# Substitutions in a minibinder against a Bacillaceae disulfide oxidoreductase

The target is a disulfide oxidoreductase from Bacillaceae, possibly a single domain of it.

Target sequence: MSSSISFRIYGAEEKCASCVHLPTAKETSEWLEAALVRKFPNSRLQFQYIDIEQTLISEEDQRYAEAIKEEEYFYPLVVLNGEVVGEGNPNLKEITKKVESLTTQSAN

Starting binder sequence: GEEEKREVLAGAEALFEALKAMVRRDLADDPERAEEDIGDARYFYEQGVRFVEAGKDNRDSEEPQLDVIIVGAETFLRIYRRRLQ

Computed backbone of the complex, before any changes:
Amino acid sequence: MSSSISFRIYGAEEKCASCVHLPTAKETSEWLEAALVRKFPNSRLQFQYIDIEQTLISEEDQRYAEAIKEEEYFYPLVVLNGEVVGEGNPNLKEITKKVESLTTQSAN
Amino acid sequence: GEEEKREVLAGAEALFEALKAMVRRDLADDPERAEEDIGDARYFYEQGVRFVEAGKDNRDSEEPQLDVIIVGAETFLRIYRRRLQ
Repeated sequence: MSSSISFRIYGAEEKCASCVHLPTAKETSEWLEAALVRKFPNSRLQFQYIDIEQTLISEEDQRYAEAIKEEEYFYPLVVLNGEVVGEGNPNLKEITKKVESLTTQSAN
Repeated sequence: GEEEKREVLAGAEALFEALKAMVRRDLADDPERAEEDIGDARYFYEQGVRFVEAGKDNRDSEEPQLDVIIVGAETFLRIYRRRLQ
């Protein structure tokens, strides 16, 4: 069984009143996926967007959704292989560095 | 290097201006809606600029930075066209 690079991105449809001119969490997740897949075309990246207002089965998803509802995190919340790597306004460069470290662990 | 970064950023700005003009033209009869949609384009443009500016340390090629700019514009266009339906 090979290691995977798996993103779970949590969000909600509701925008705050001051966010009227910003994309939704889901739209931001679409951007992140497109950017990361293009930057790592030879890596098997997996993405799942999770709406925190839906019924959630996994304990991990329930925990993150609850943390967002309690304002411990801001959505979109980006979780890579179980590690929070971004929230609110995720930084693509920082996320890219973490993916690079995972893809180069076995290299050279 | 720095010259290549400046060229990428100039292209990003030109692309963003073109997208704004397109939206304003498409939605000339609803300028408030046009500015809302432009907000998405601005967000992705700024994310691309942020990525390009953060990469000054060890950049050997501008191609990965240009890809991020292009992805931002493509993502905006997908969202924008979906909303026009």

All structures and outcomes described here are computational predictions, not laboratory measurements.

Trial 1. Aspartate 29 to glutamate, alanine 41 to leucine and phenylalanine 51 to tyrosine together lower predicted affinity sharply. Of these binder positions, only Phe51, in helix 2, steadily contacts the target, resting against its Lys39, Leu92 and Lys93. An added hydroxyl may suit these aliphatic surfaces poorly, but the variant has no reliable bound structure, and the effects cannot be separated. The starting design remains the parent sequence.

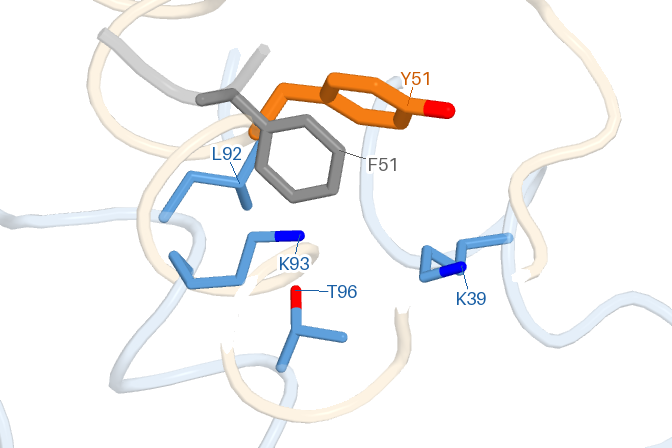
Phenylalanine 51 to tyrosine, overlaid on the parent pose, with the old side chain gray, the new one orange and target Lys39, Leu92, Lys93 and Thr96 blue. Throughout, dashed lines are the polar contacts of just the one model drawn; some don't hold up in repeat predictions, and the text doesn't count them.

Trial 2. Arginine 50 to threonine is expected to hurt binding severely. In the parent sequence, Arg50 extends from helix 2 to lie against target Asn91. The short, branched threonine probably cannot span that distance and is also less favorable in a helix. The variant cannot be placed on the target with confidence and is not kept.

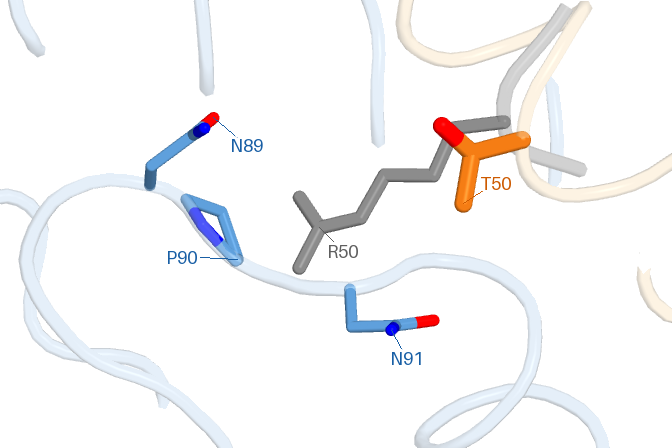
Arginine 50 to threonine, overlaid on the parent pose beside target Asn89, Pro90 and Asn91.

Trial 3. With glycine 72 to tryptophan, predicted affinity falls steeply. Gly72, in helix 3, only grazes target Trp31. The absence of a side chain may be what lets the helix approach that ring, in which case a bulky indole would obstruct it. No dependable complex is obtained, and glycine stays.

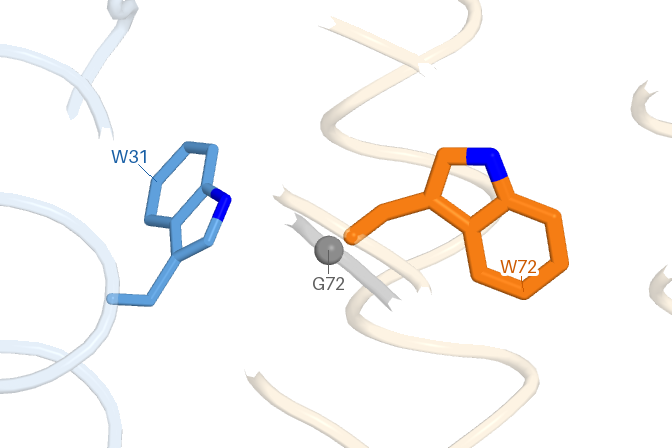
Glycine 72 to tryptophan, superimposed on the parent pose with target Trp31.

Trial 4. Glutamate 35 to glutamine produces a large fall in predicted affinity. Glu35, in helix 2, makes only marginal contact with target His21. The amide preserves the size of the side chain while removing its charge, yet the binding mode becomes uncertain. The contacts do not explain so large an effect, and the substitution is dropped.

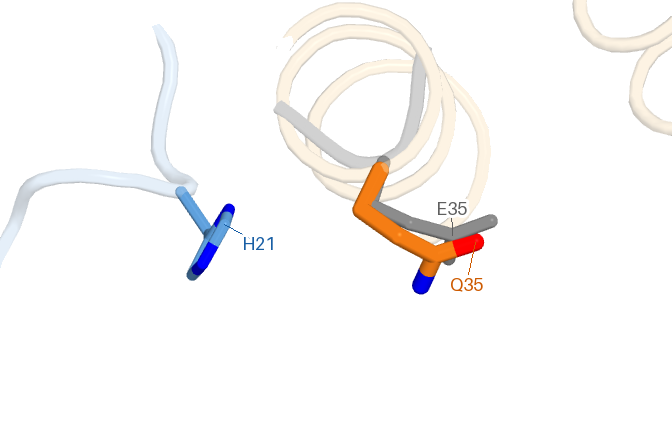
Glutamate 35 to glutamine, overlaid on the parent pose near target His21.

Trial 5. Predicted affinity drops sharply on changing phenylalanine 44 to serine. The ring of Phe44, in helix 2, sits against target Pro23 and Trp31. A small polar side chain would likely leave this hydrophobic surface uncovered, although the variant gives no reliable structure in which to check this. Phe44 is retained.

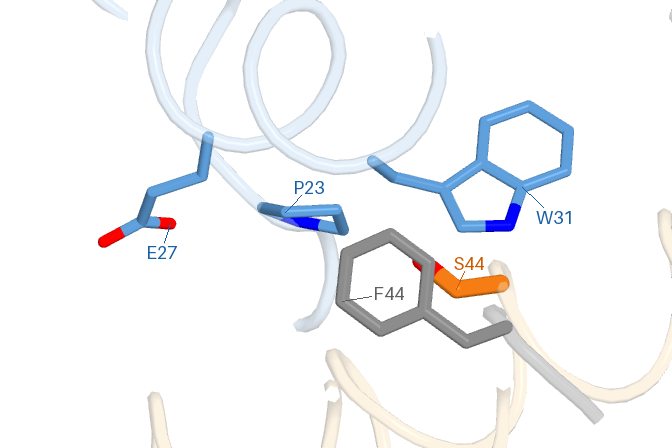
Phenylalanine 44 to serine, superimposed on the parent pose with target Pro23, Glu27 and Trp31.

Trial 6. Arginine 83 to lysine is expected to hurt greatly. Arg83, in helix 3, forms a salt bridge with target Glu27 and lies near the like-charged target Lys15. Lysine keeps the charge, but the binder's placement becomes doubtful, suggesting that the reach or hydrogen bonding of the guanidinium group matters. The parent sequence is unchanged.

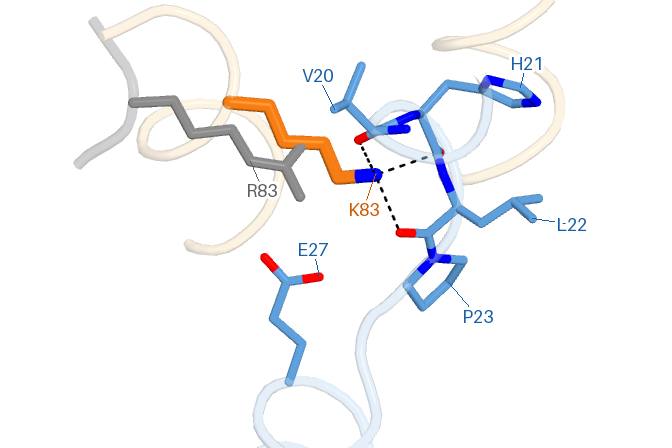
Arginine 83 to lysine, with target Val20, His21, Leu22, Pro23 and Glu27.

Trial 7. Alanine 28 to proline lowers predicted affinity by a wide margin. Ala28 lies in a binder loop and has no persistent target contact, so the interface offers no direct explanation. Proline restricts the backbone and might distort the loop leading into helix 2. The variant lacks a well-defined binding mode and is set aside.

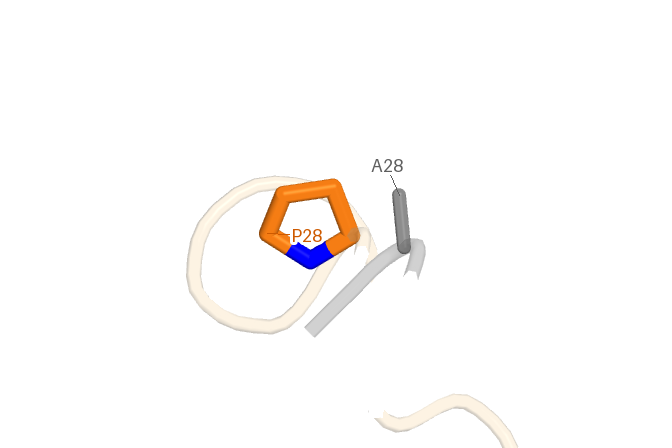
Alanine 28 to proline, overlaid on the parent pose, with no target residue close enough to draw.

Trial 8. When glutamate 36 to threonine, arginine 59 to aspartate and isoleucine 79 to arginine are combined, predicted affinity falls heavily. Glu36 in helix 2 contacts target His21, Ile79 in helix 3 contacts target Glu27, and loop residue Arg59 has no steady partner. Disturbed packing at either helix could be responsible, but no substitution is isolated and the complex is uncertain. None is kept.

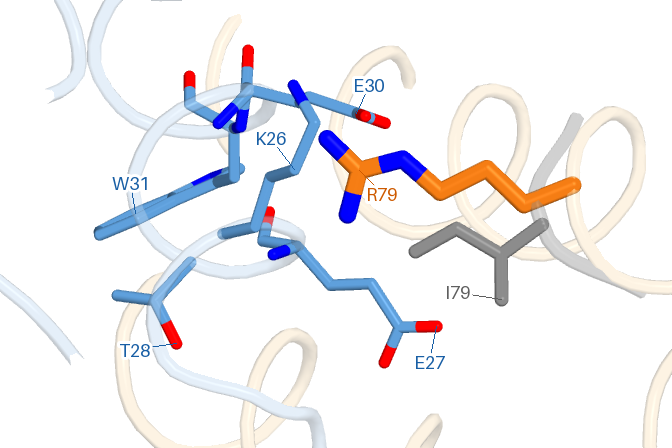
Isoleucine 79 to arginine, superimposed on the parent pose near target Glu27, Glu30 and Trp31.

Trial 9. Glutamate 35 to methionine, arginine 50 to glutamine and arginine 82 to lysine are jointly expected to hurt severely. In the parent sequence, Glu35 brushes target His21, Arg50 meets target Asn91, and Arg82 in helix 3 pairs with target Glu30. No trustworthy complex emerges. This agrees with trials 2 and 4 and leaves the effect of Lys82 unknown. All are discarded.

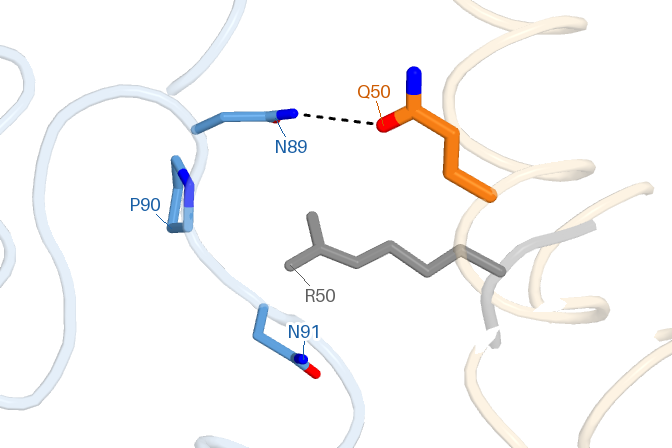
Arginine 50 to glutamine, with target Asn89, Pro90 and Asn91.

Trial 10. Aspartate 40 to serine, phenylalanine 51 to glutamate and aspartate 67 to serine bring a steep fall in predicted affinity. Asp40 in helix 2 touches target Pro23 and sits near target Glu27, so serine could relieve repulsion. However, Glu51 puts a charge where a ring met target Leu92, and Ser67 cannot form the salt bridge from helix 3 to target Arg38. These costs may dominate, though the bound structure is unreliable. The parent sequence stands.

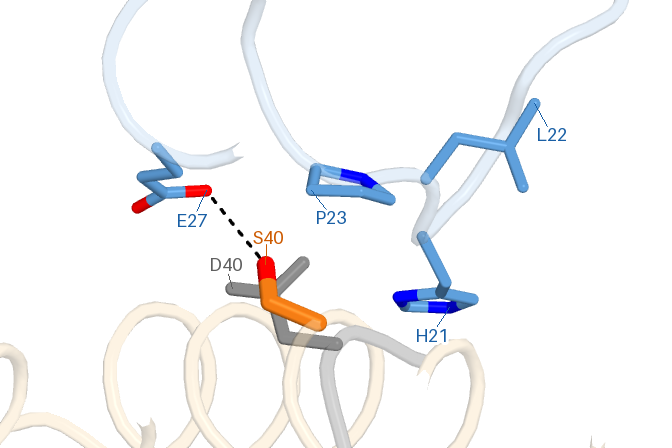
Aspartate 40 to serine, with target His21, Leu22, Pro23 and Glu27.

Trial 11. With glycine 55 to aspartate, predicted affinity rises sharply. This loop position only grazes target Lys93, both before and after. Elsewhere, the backbone of binder Glu35 gains a hydrogen bond to target His21, and binder Arg50 gains one to the backbone of target Asn89. The carboxylate may attract the lysine at a distance or steady the loop, but its direct contact does not explain the gain. This variant becomes the parent sequence.

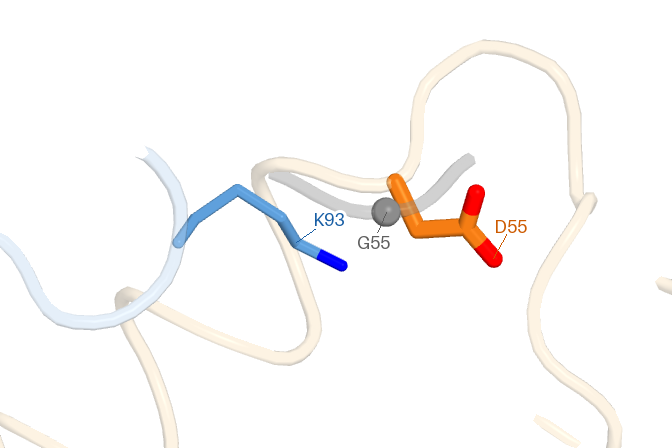
Glycine 55 to aspartate, with target Lys93.

Trial 12. Glutamate 35 to leucine is expected to hurt binding greatly. Glu35 now hydrogen bonds to target His21 through its backbone, which leucine could also do, yet the variant has no dependable placement. Glutamine, methionine and leucine all remove the charge and all appear in much poorer variants, so the carboxylate may matter in a way the contacts do not reveal. Glu35 stays.

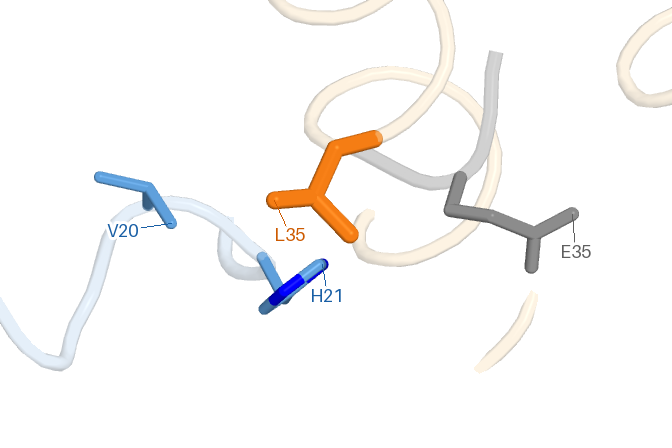
Glutamate 35 to leucine, overlaid on the parent pose beside target Val20 and His21.

Trial 13. Changing glutamate 74 to lysine sends predicted affinity far below that of the parent sequence. Glu74, in helix 3, forms a salt bridge with target Arg38. Reversing the charge presumably turns attraction into repulsion, and the complex is no longer modelled with confidence. The substitution is rejected.

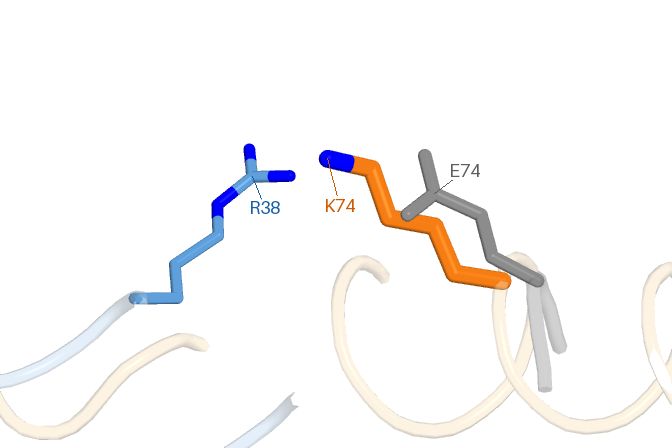
Glutamate 74 to lysine, superimposed on the parent pose with target Arg38.

Trial 14. Aspartate 40 to leucine leaves predicted affinity essentially unchanged. Leu40 keeps the contact with target Pro23, removes the negative charge near target Glu27 and adds a main-chain hydrogen bond with the backbone of target His21. Meanwhile, binder Glu35 loses its bond to His21, and binder Arg78 loses its salt bridge to target Glu30. Gains and losses may cancel, and the parent sequence keeps Asp40.

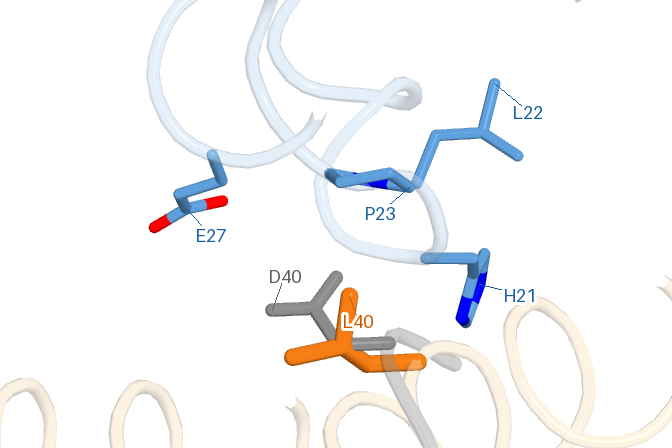
Aspartate 40 to leucine, with target His21, Leu22, Pro23 and Glu27.

Trial 15. Valine 68 to tyrosine causes a large drop in predicted affinity. Val68, in helix 3, rests against target Leu92, and tyrosine additionally reaches target Ala35 and Lys39. However, binder Arg50 loses both its hydrogen bond to target Asn89 and its contact with target Asn91. The larger ring may push helix 2 away from that target loop, costing more than it adds. Valine is retained.

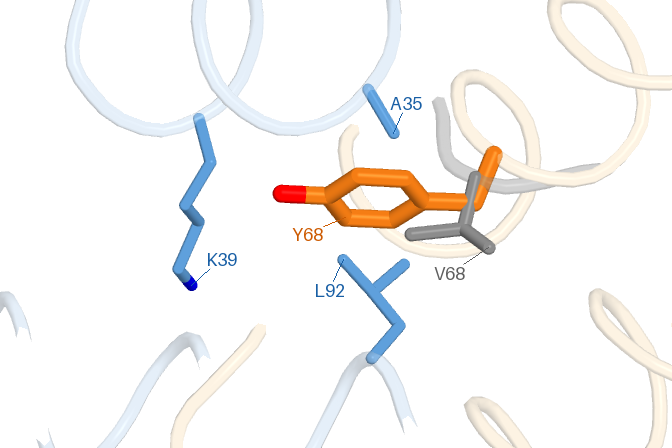
Valine 68 to tyrosine, with target Ala35, Lys39 and Leu92.

Trial 16. Proline 64 to glutamate is expected to help binding. Pro64, early in helix 3, scarcely reaches target Lys39, whereas Glu64 forms a salt bridge with it. A longer, acidic side chain suits this basic part of the target, and the new pair apparently outweighs the loss of the bridge between binder Arg78 and target Glu30. Glu64 joins Asp55 in the parent sequence.

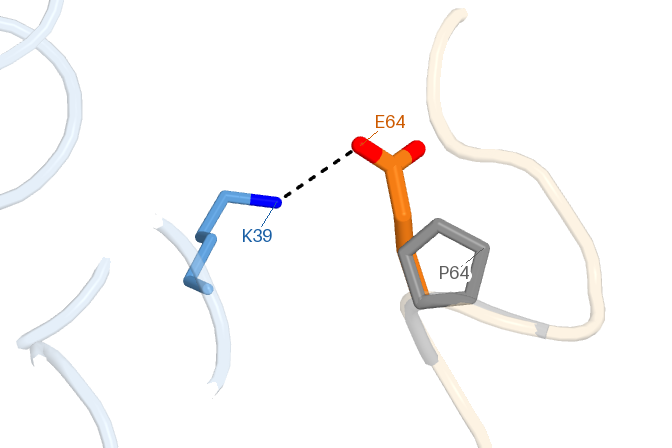
Proline 64 to glutamate, with target Lys39.

Trial 17. Aspartate 37 to phenylalanine, aspartate 40 to leucine and tyrosine 43 to tryptophan, all in helix 2, together raise predicted affinity. Position 37 has no steady target contact in either form. Leu40 removes the like charge near target Glu27, lies against target His21, Leu22 and Pro23, and makes a backbone hydrogen bond with His21. Trp43 keeps the tyrosine's contact with Pro23 and trades its hydrogen bond to target Asn89 for packing against target Leu22 and Trp31. Binder Arg83 gains hydrogen bonds to the backbone of target Val20 and Leu22 and is no longer close to target Lys15, while binder Phe44 loses contact with Pro23 and binder Gln47 loses its bond to Asn89. Broader hydrophobic coverage plausibly explains the gain, but Leu40 alone was neutral in an earlier parent, and no single substitution can be credited. All three are carried forward.

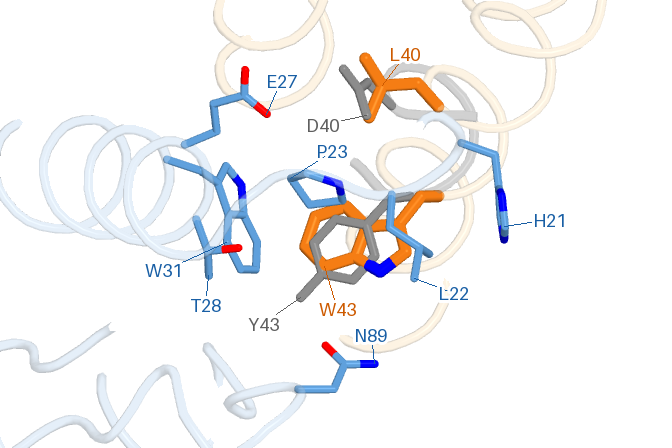
Tyrosine 43 to tryptophan and aspartate 40 to leucine, with target residues including His21, Leu22, Pro23, Trp31 and Asn89.

Trial 18. With arginine 50 to lysine, phenylalanine 51 to tryptophan and isoleucine 79 to tyrosine, predicted affinity falls sharply. In the parent sequence, Arg50 engages target Asn89 and Asn91, Phe51 lies against target Leu92 and Lys93, and Ile79 meets target Glu27. Lysine may not reproduce the arginine's hydrogen bond, and the larger rings may crowd their sites. The binding mode is uncertain, the causes cannot be separated, and none of the substitutions is kept.

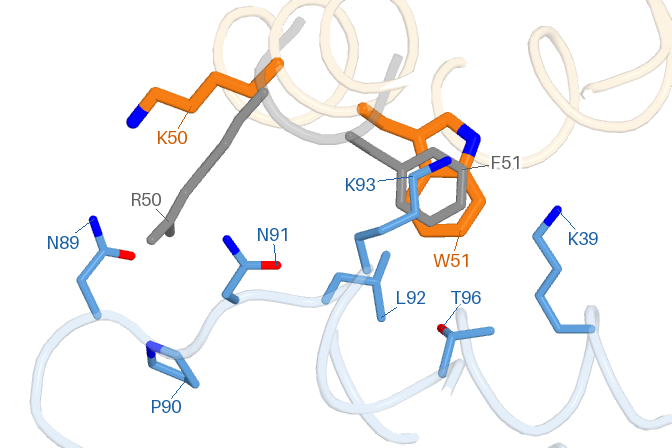
Phenylalanine 51 to tryptophan and arginine 50 to lysine, overlaid on the parent pose near target Asn89, Asn91, Leu92 and Lys93.

The best design overall is the variant from trial 17, which carries Phe37, Leu40, Trp43, Asp55 and Glu64. Its predicted affinity is far above that of the starting design, and its interface is modelled with confidence.

Final binder sequence: GEEEKREVLAGAEALFEALKAMVRRDLADDPERAEEFIGLARWFYEQGVRFVEADKDNRDSEEEQLDVIIVGAETFLRIYRRRLQ

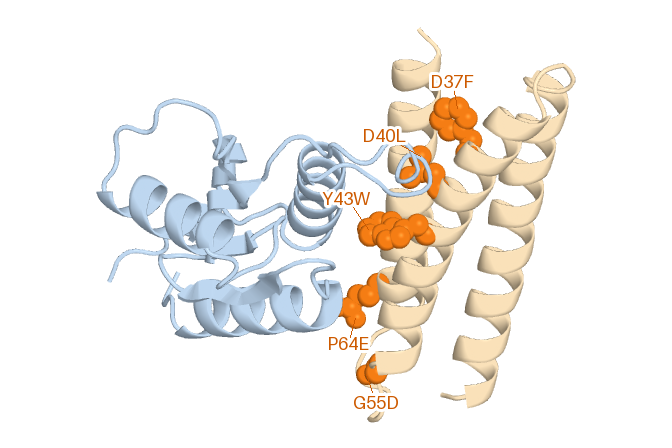
The final complex, with the target pale blue, the binder pale orange and side chains that differ from the start as orange spheres.

The predictions favor a binder that covers the target's hydrophobic surface with helices 2 and 3. Binder Leu40 and the aromatic Trp43 and Phe44 cover target Leu22, Pro23 and Trp31, with binder Gln47 and Thr75 also bordering Trp31. Binder Phe51 and the compact Val68 meet target Leu92, Val71 lies against target Ala34, Ala35 and Arg38, and Ile79 against target Glu27.

Around this core, the predictions favor complementary charges. Acidic binder residues Asp60, Glu64 and Asp67 pair with target Lys93, Lys39 and Arg38, respectively, and aspartate at position 55 gives the largest predicted gain despite little direct contact. Binder Arg82 and Arg83 pair with target Glu30 and Glu27. Arginine is preferred at positions 50 and 83, where it hydrogen bonds to the backbone of target loops.

Changes expected to hurt include large aromatic side chains at binder positions 68 and 72, serine at 44, lysine at 74 or 83, threonine at 50, proline at 28 and neutral replacements for Glu35. Substitutions at Phe51 and Ile79 appear only in unfavorable combinations, so the predicted preference for keeping those residues is less certain.